Scientist: The target is a bacterial glutaredoxin family protein.

Target sequence: MTGSPHITFVTRDRCSICEDLHERVLAHTKRLGIDVVTVDVDTDPALLERYGHTVPVLLRADGTVLAAGRVSTPSLLVALVAAKRSNR

Starting nanobody: QVQLAETGGGLVQPGGARTLSCAASESVQNIILIGWYRQAPGKPRELVAEINFRGGTTYGDSLKGRFTISRDNAANTVNLQMNNLAPEDTALYYCNAYFYRDGVFNEYWGQGTQVTVSS

Predicted structure:
Amino acid sequence: MTGSPHITFVTRDRCSICEDLHERVLAHTKRLGIDVVTVDVDTDPALLERYGHTVPVLLRADGTVLAAGRVSTPSLLVALVAAKRSNR
Amino acid sequence: QVQLAETGGGLVQPGGARTLSCAASESVQNIILIGWYRQAPGKPRELVAEINFRGGTTYGDSLKGRFTISRDNAANTVNLQMNNLAPEDTALYYCNAYFYRDGVFNEYWGQGTQVTVSS
Repeated sequence: MTGSPHITFVTRDRCSICEDLHERVLAHTKRLGIDVVTVDVDTDPALLERYGHTVPVLLRADGTVLAAGRVSTPSLLVALVAAKRSNR
Repeated sequence: QVQLAETGGGLVQPGGARTLSCAASESVQNIILIGWYRQAPGKPRELVAEINFRGGTTYGDSLKGRFTISRDNAANTVNLQMNNLAPEDTALYYCNAYFYRDGVFNEYWGQGTQVTVSS
């Protein structure tokens, strides 16, 4: 069906830095044509084990970490451009 | 509005070297990612090299370490040093930049500069 690139945003309820990053991710991915799948870290045991202490985490489809924790907007944009270019 | 101007293209003999330069009309401190793509006739455009605002570099897979990208902040340019050029490197080379300022994110392309490696 779709060949559009996507990334996974791993988040947690009641996490202010998660909400701040999520807002910025949504704004910039829309412009870049990147689909975002949002996952609650507490509902996936593998993600909880790996990222439960570091949310928010932005992942490429292959599981590579694009950004984690407190991320500046310039760093976020570099990661998103890299993700877009790999999915052509 | 950012303008990108490429210089340094031209005819070069096989095994030769050439430096491409991309001049930006605005300070490089607002450029998130800047680099070079190339396109040969009948082929898709491919990444050659890019450098991010922290100085990190990425190179295209086909270059085998022959090319080096660098940023000259004093000159407000990004340069691509190309060594050991071969006919396969013949292409139109484009400067590309992603720019972020005051909440606005934009992509810019230069007009391209032709590099021709004689066989």

Colleague: All the structures and binding effects we discuss are computed predictions rather than measurements.

Scientist: Numbering sequentially along each chain, what does N106W do in the nanobody's CDR3?

Colleague: It is predicted to bind more weakly. Asn106 hydrogen-bonds to the target's Arg31, and tryptophan lacks the amide oxygen that can accept such a bond. The variant has no reliable pose, so that explanation is tentative.

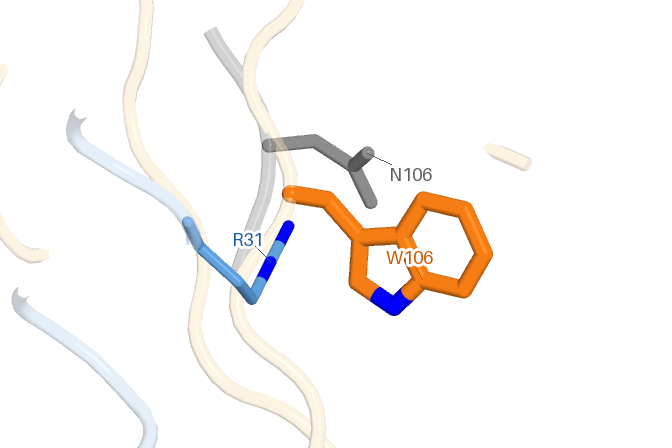
N106W beside the target's Arg31, with the old side chain gray, the new one orange and target residues blue. Throughout, dashed lines are the polar contacts of just the one model drawn; only those that persist from model to model count as bonds in the text.

Scientist: And I32F, in CDR1?

Colleague: Predicted binding is reduced. The binder's Ile32 rests against Pro74, Leu77 and Val78, a hydrophobic patch on a target helix. An aromatic ring may fit poorly there, though the variant cannot be placed with confidence.

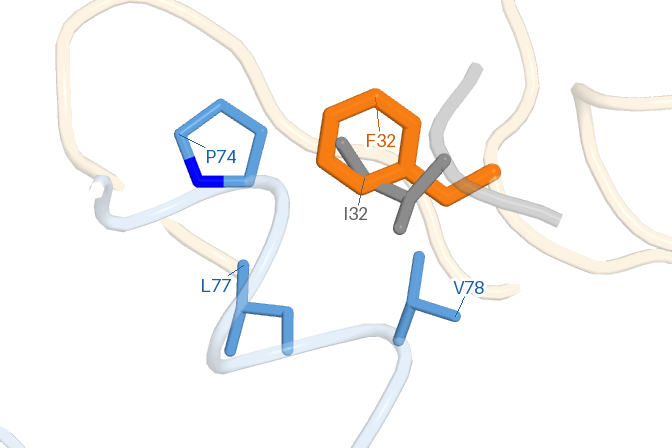
I32F with the target's Pro74, Leu77 and Val78.

Scientist: What about Y98W, in CDR3?

Colleague: The modelled interface improves. Tyr98 touches the target's Val81, while tryptophan reaches both Val81 and the target's Leu32. The broader ring probably covers more nonpolar surface, outweighing the packing lost between framework Tyr37 and the target's Arg85. This becomes the parent sequence.

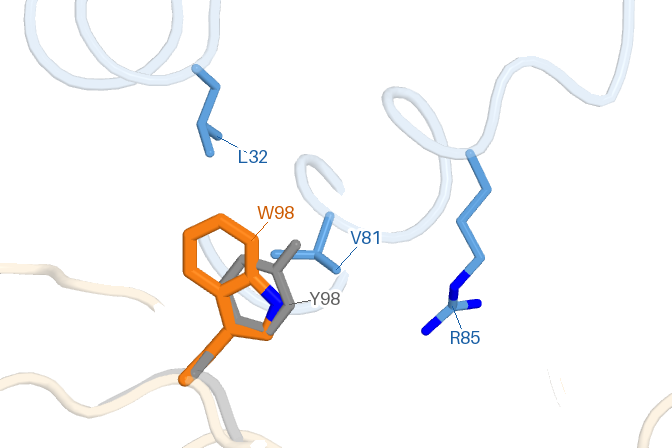
Y98W with the target's Leu32, Val81 and Arg85.

Scientist: How does L33V fare in CDR1?

Colleague: It scores above the parent sequence and is carried forward. Leucine contacts the target's Val81, whereas valine contacts Val78 as well, perhaps because a shorter side chain lets the helix sit closer. The binder also gains a hydrogen bond from Arg54 to Ser75 and packing of Tyr100 on His28, while its Phe105 loses a backbone bond to Arg31.

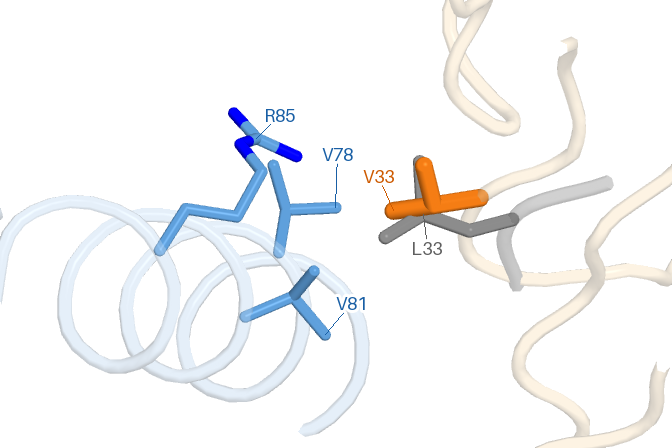
L33V with the target's Val78, Val81 and Arg85.

Scientist: What happens with R101L, in CDR3?

Colleague: The edit is predicted to be neutral. Neither side chain keeps in contact with the target, which may be why removing the charge matters little. Framework Tyr37 picks up a hydrogen bond to the target's Arg85, but the parent sequence stays.

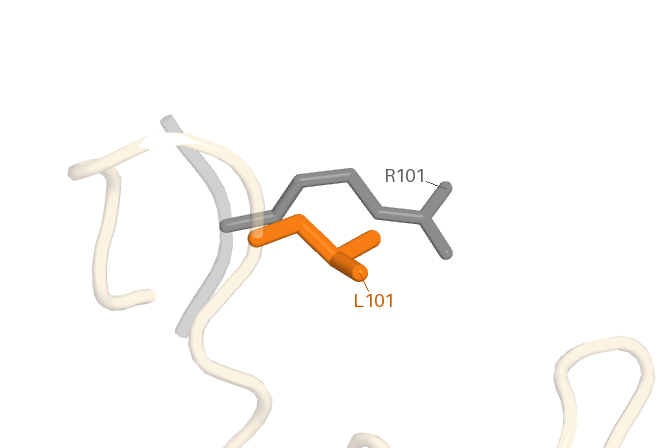
R101L, with no target residue near enough to draw.

Scientist: And I32L, back in CDR1?

Colleague: It is predicted to bind much more weakly. Isoleucine's packing on the target's Pro74, Leu77 and Val78 gives way to an uncertain pose. Leucine is the same size but branches farther from the backbone. Together with the phenylalanine result, that suggests shape matters here beyond hydrophobicity.

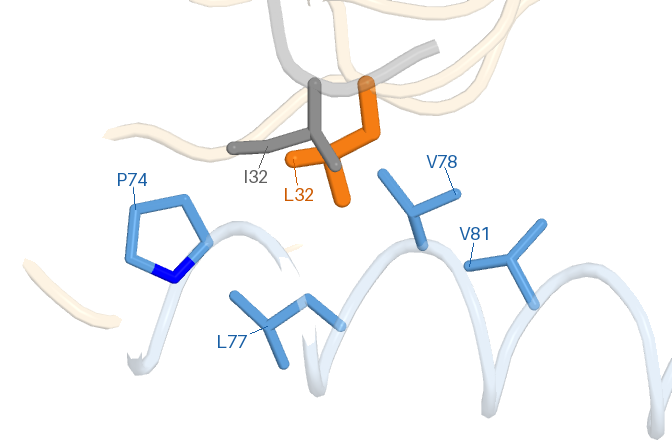
I32L with the target's Pro74, Leu77, Val78 and Val81.

Scientist: What does G103Y do in CDR3?

Colleague: The modelled interface deteriorates sharply. Gly103 makes a backbone hydrogen bond to the target's Arg31, and no dependable pose emerges with tyrosine. Glycine allows backbone angles that other residues disfavor, so the loop may need that freedom.

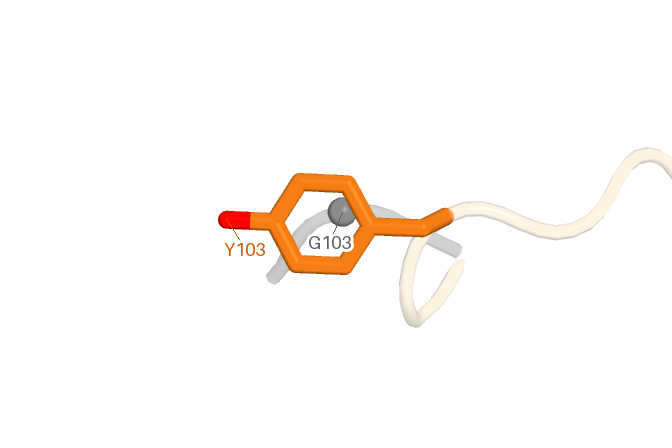
G103Y, with no target residue close enough to show.

Scientist: How about F53N, in CDR2?

Colleague: It scores below the parent sequence. Phe53 covers the target's Pro74, Ser75 and Val78, while asparagine only grazes Pro74 and Val78. A small polar group probably suits this largely nonpolar patch poorly. Elsewhere the binder gains contacts with Arg85 and swaps one backbone bond to Arg31 for another, but loses packing on Val78 and His28.

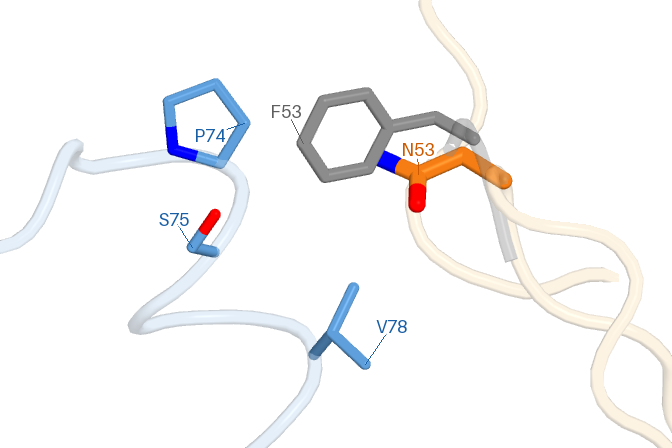
F53N with the target's Pro74, Ser75 and Val78.

Scientist: What if F53I in CDR2 comes with F105L and N106D in CDR3?

Colleague: Predicted binding is improved, and all three enter the parent sequence. The contacts don't explain why. Ile53 just brushes the target's Pro74 and Val78, much as asparagine does, though it keeps the position nonpolar. Phe105 touches the target's Leu32, Leu77 and Val81, and leucine retains only Leu32. Neither Asn106 nor Asp106 has a steady partner here. The binder's Arg54 gains packing on Ser75, while CDR1 loses some on Pro74 and Val78. No single edit can take the credit.

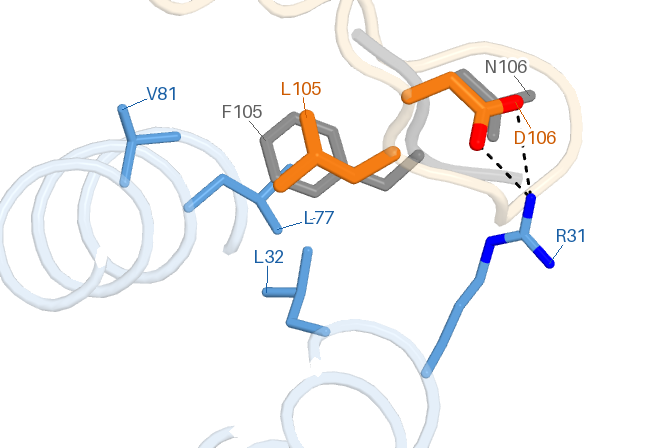
F105L and N106D with the target's Arg31, Leu32, Leu77 and Val81.

Scientist: What does V104Y do in CDR3?

Colleague: It is predicted to be beneficial, and it is kept. Both residues lie against the target's Arg31, but an aromatic ring offers arginine a broader face and possibly a cation–pi interaction. The binder also seems to settle differently: its Ile32 gains contact with Val81, Ile53 with Pro74, and Trp98 with Arg85.

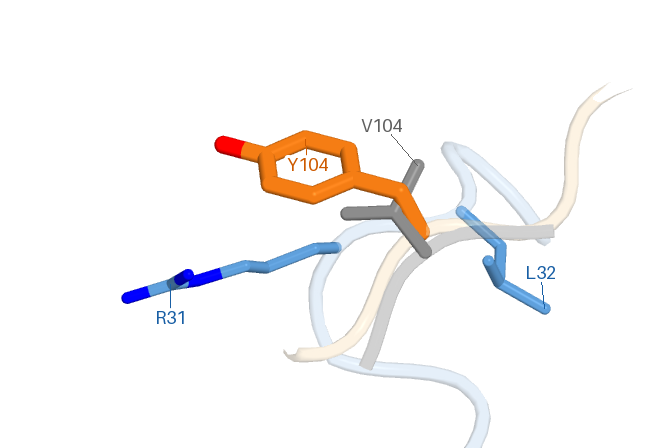
V104Y with the target's Arg31 and Leu32, the old binder laid onto the new pose.

Scientist: And R54F, in CDR2?

Colleague: Predicted binding is essentially unchanged. Arg54's hydrogen bond to the target's Ser75 is traded for packing on Pro74, Ser75 and Val78. CDR3 gains contacts with Thr73 and Leu77 and a salt bridge from Asp106 to Arg31, but the contacts that arrived with V104Y disappear. The changes appear to cancel, and the parent sequence keeps arginine.

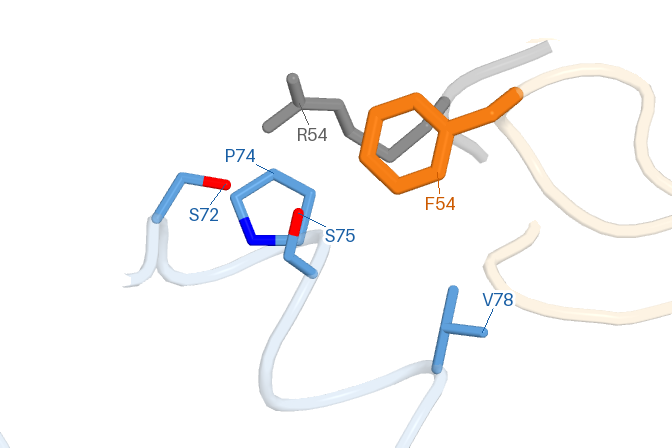
R54F with the target's Ser72, Pro74, Ser75 and Val78.

Scientist: How does G103N fare in CDR3?

Colleague: This design is predicted to bind more weakly. Glycine now only skims the target's Arg31 and Leu32. Asparagine does pack against Arg31, but the neighboring binder residue Asp102 loses its backbone hydrogen bond to that arginine. As with tyrosine, a side chain here may disturb the loop's shape.

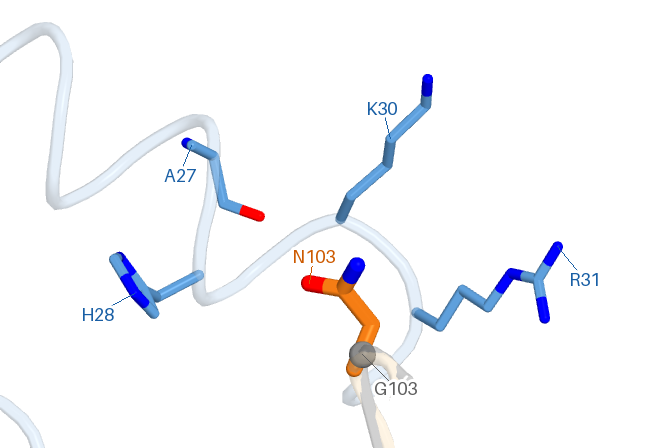
G103N with the target's Ala27, His28, Lys30 and Arg31.

Scientist: What about E50R in CDR2, together with Y104W and L105R in CDR3?

Colleague: They score far below the parent sequence, without a trustworthy pose. In the parent sequence, Glu50 forms a salt bridge with the target's Arg85, and Tyr104 rests on Arg31. Leu105 now nestles among the target's Leu32, Leu80, Val81 and Lys84, with a backbone hydrogen bond to Lys84. Added arginines could be repelled by this positive surface, and one replaces a well-packed leucine, but the three effects can't be separated.

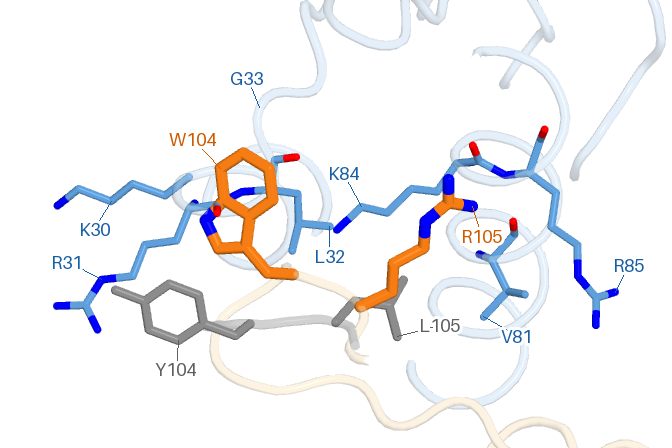
L105R and Y104W with the target's Arg31, Leu32, Val81, Lys84 and Arg85, the variant laid onto the earlier design's pose.

Scientist: And Y104F, on its own?

Colleague: It is predicted to be deleterious. Tyrosine packs against the target's Arg31, whereas phenylalanine hardly reaches Arg31 or Leu32, and the binder's Leu105 loses its backbone bond to Lys84. A ring alone therefore seems insufficient. The hydroxyl may help position it, although no hydrogen bond from that group is evident.

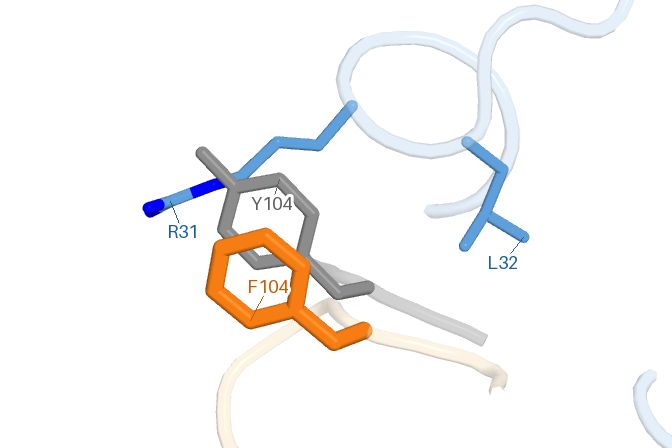
Y104F with the target's Arg31 and Leu32.

Scientist: What comes of combining V33L, E50Y and G103D, one in each CDR?

Colleague: Predicted binding is greatly reduced, and the pose is unresolved. The design reverses the favorable valine edit beside the target's Val81, removes the salt bridge to Arg85, and replaces the glycine near Arg31. Each could plausibly hurt, but their shares are unknown.

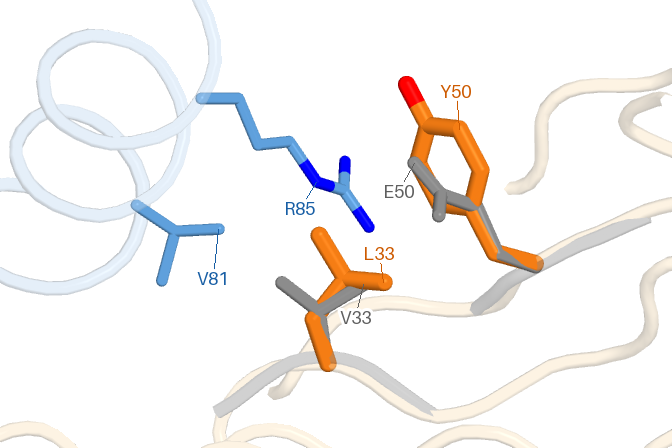
V33L and E50Y with the target's Val81 and Arg85, the variant laid onto the earlier design's pose.

Scientist: How about T58L, in CDR2?

Colleague: The modelled interface deteriorates. Neither residue has a lasting target contact, so the effect is presumably indirect. The binder's Asn96 and Tyr100 gain hydrogen bonds to Arg85 and His28, but its backbone bonds to Arg31 and Lys84 are lost, along with Ile53's packing on Pro74.

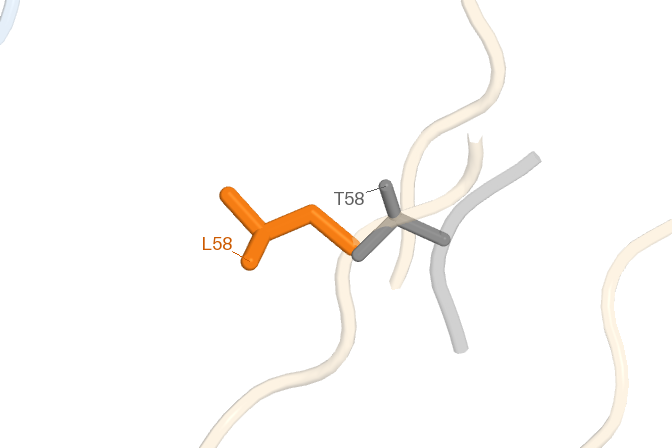
T58L, with no target residue within drawing range.

Scientist: And L105I, in CDR3?

Colleague: It scores below the parent sequence. Isoleucine keeps leucine's contacts with the target's Leu32 and Leu80, but loses Val81 and Lys84, including the backbone hydrogen bond. Branching next to the backbone probably fits this site less well, the reverse of the preference at binder position 32.

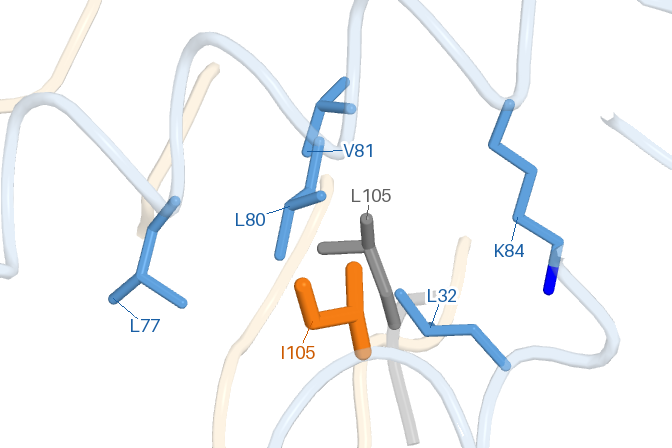
L105I with the target's Leu32, Leu77, Leu80, Val81 and Lys84.

Scientist: Which design comes out best overall?

Colleague: The one carrying L33V, F53I, Y98W, V104Y, F105L and N106D. It is predicted to bind much more tightly than the starting nanobody, with moderate confidence in the modelled interface.

Final sequence: QVQLAETGGGLVQPGGARTLSCAASESVQNIIVIGWYRQAPGKPRELVAEINIRGGTTYGDSLKGRFTISRDNAANTVNLQMNNLAPEDTALYYCNAWFYRDGYLDEYWGQGTQVTVSS

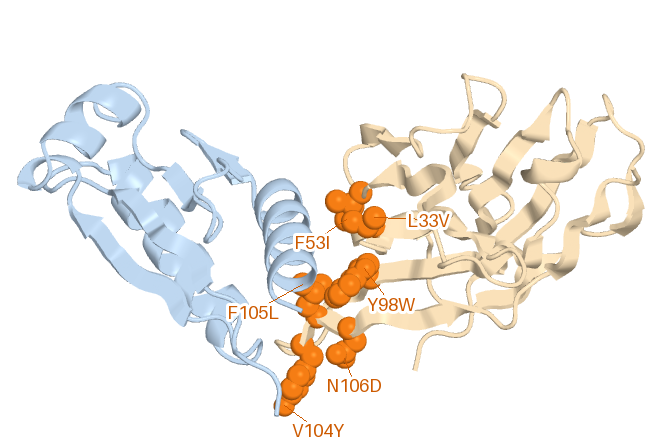
The whole final complex, with the target pale blue, the binder pale orange and side chains that differ from the start as orange spheres.

Scientist: So what does this target want from a binder?

Colleague: The predictions favor closely fitted nonpolar side chains along the target's helical face from Pro74 to Val81. On the binder, that means isoleucine at 32, compact valine at 33, a hydrophobic residue at 53 and broad tryptophan at 98. Leucine at 105 bridges that helix and the target's Leu32, while Tyr100 covers His28 and Leu77.

Around this core, the favored design meets the target's positive residues with acidic or polar partners. Glu50 and Tyr37 engage Arg85, Glu107 pairs with Arg88, and Tyr104 and the Asp102 backbone hold Arg31. Of these, only position 104 is edited alone, and it prefers tyrosine to valine or phenylalanine. Positions 54 and 101 tolerate the substitutions tried.

The predictions argue against replacing Gly103, putting tryptophan at 106 or leucine at 58, and probably against removing Glu50, though that edit only appears in combinations. They also discourage treating similar residues as interchangeable: leucine for Ile32, isoleucine for Leu105 and phenylalanine for Tyr104 all reduce predicted binding.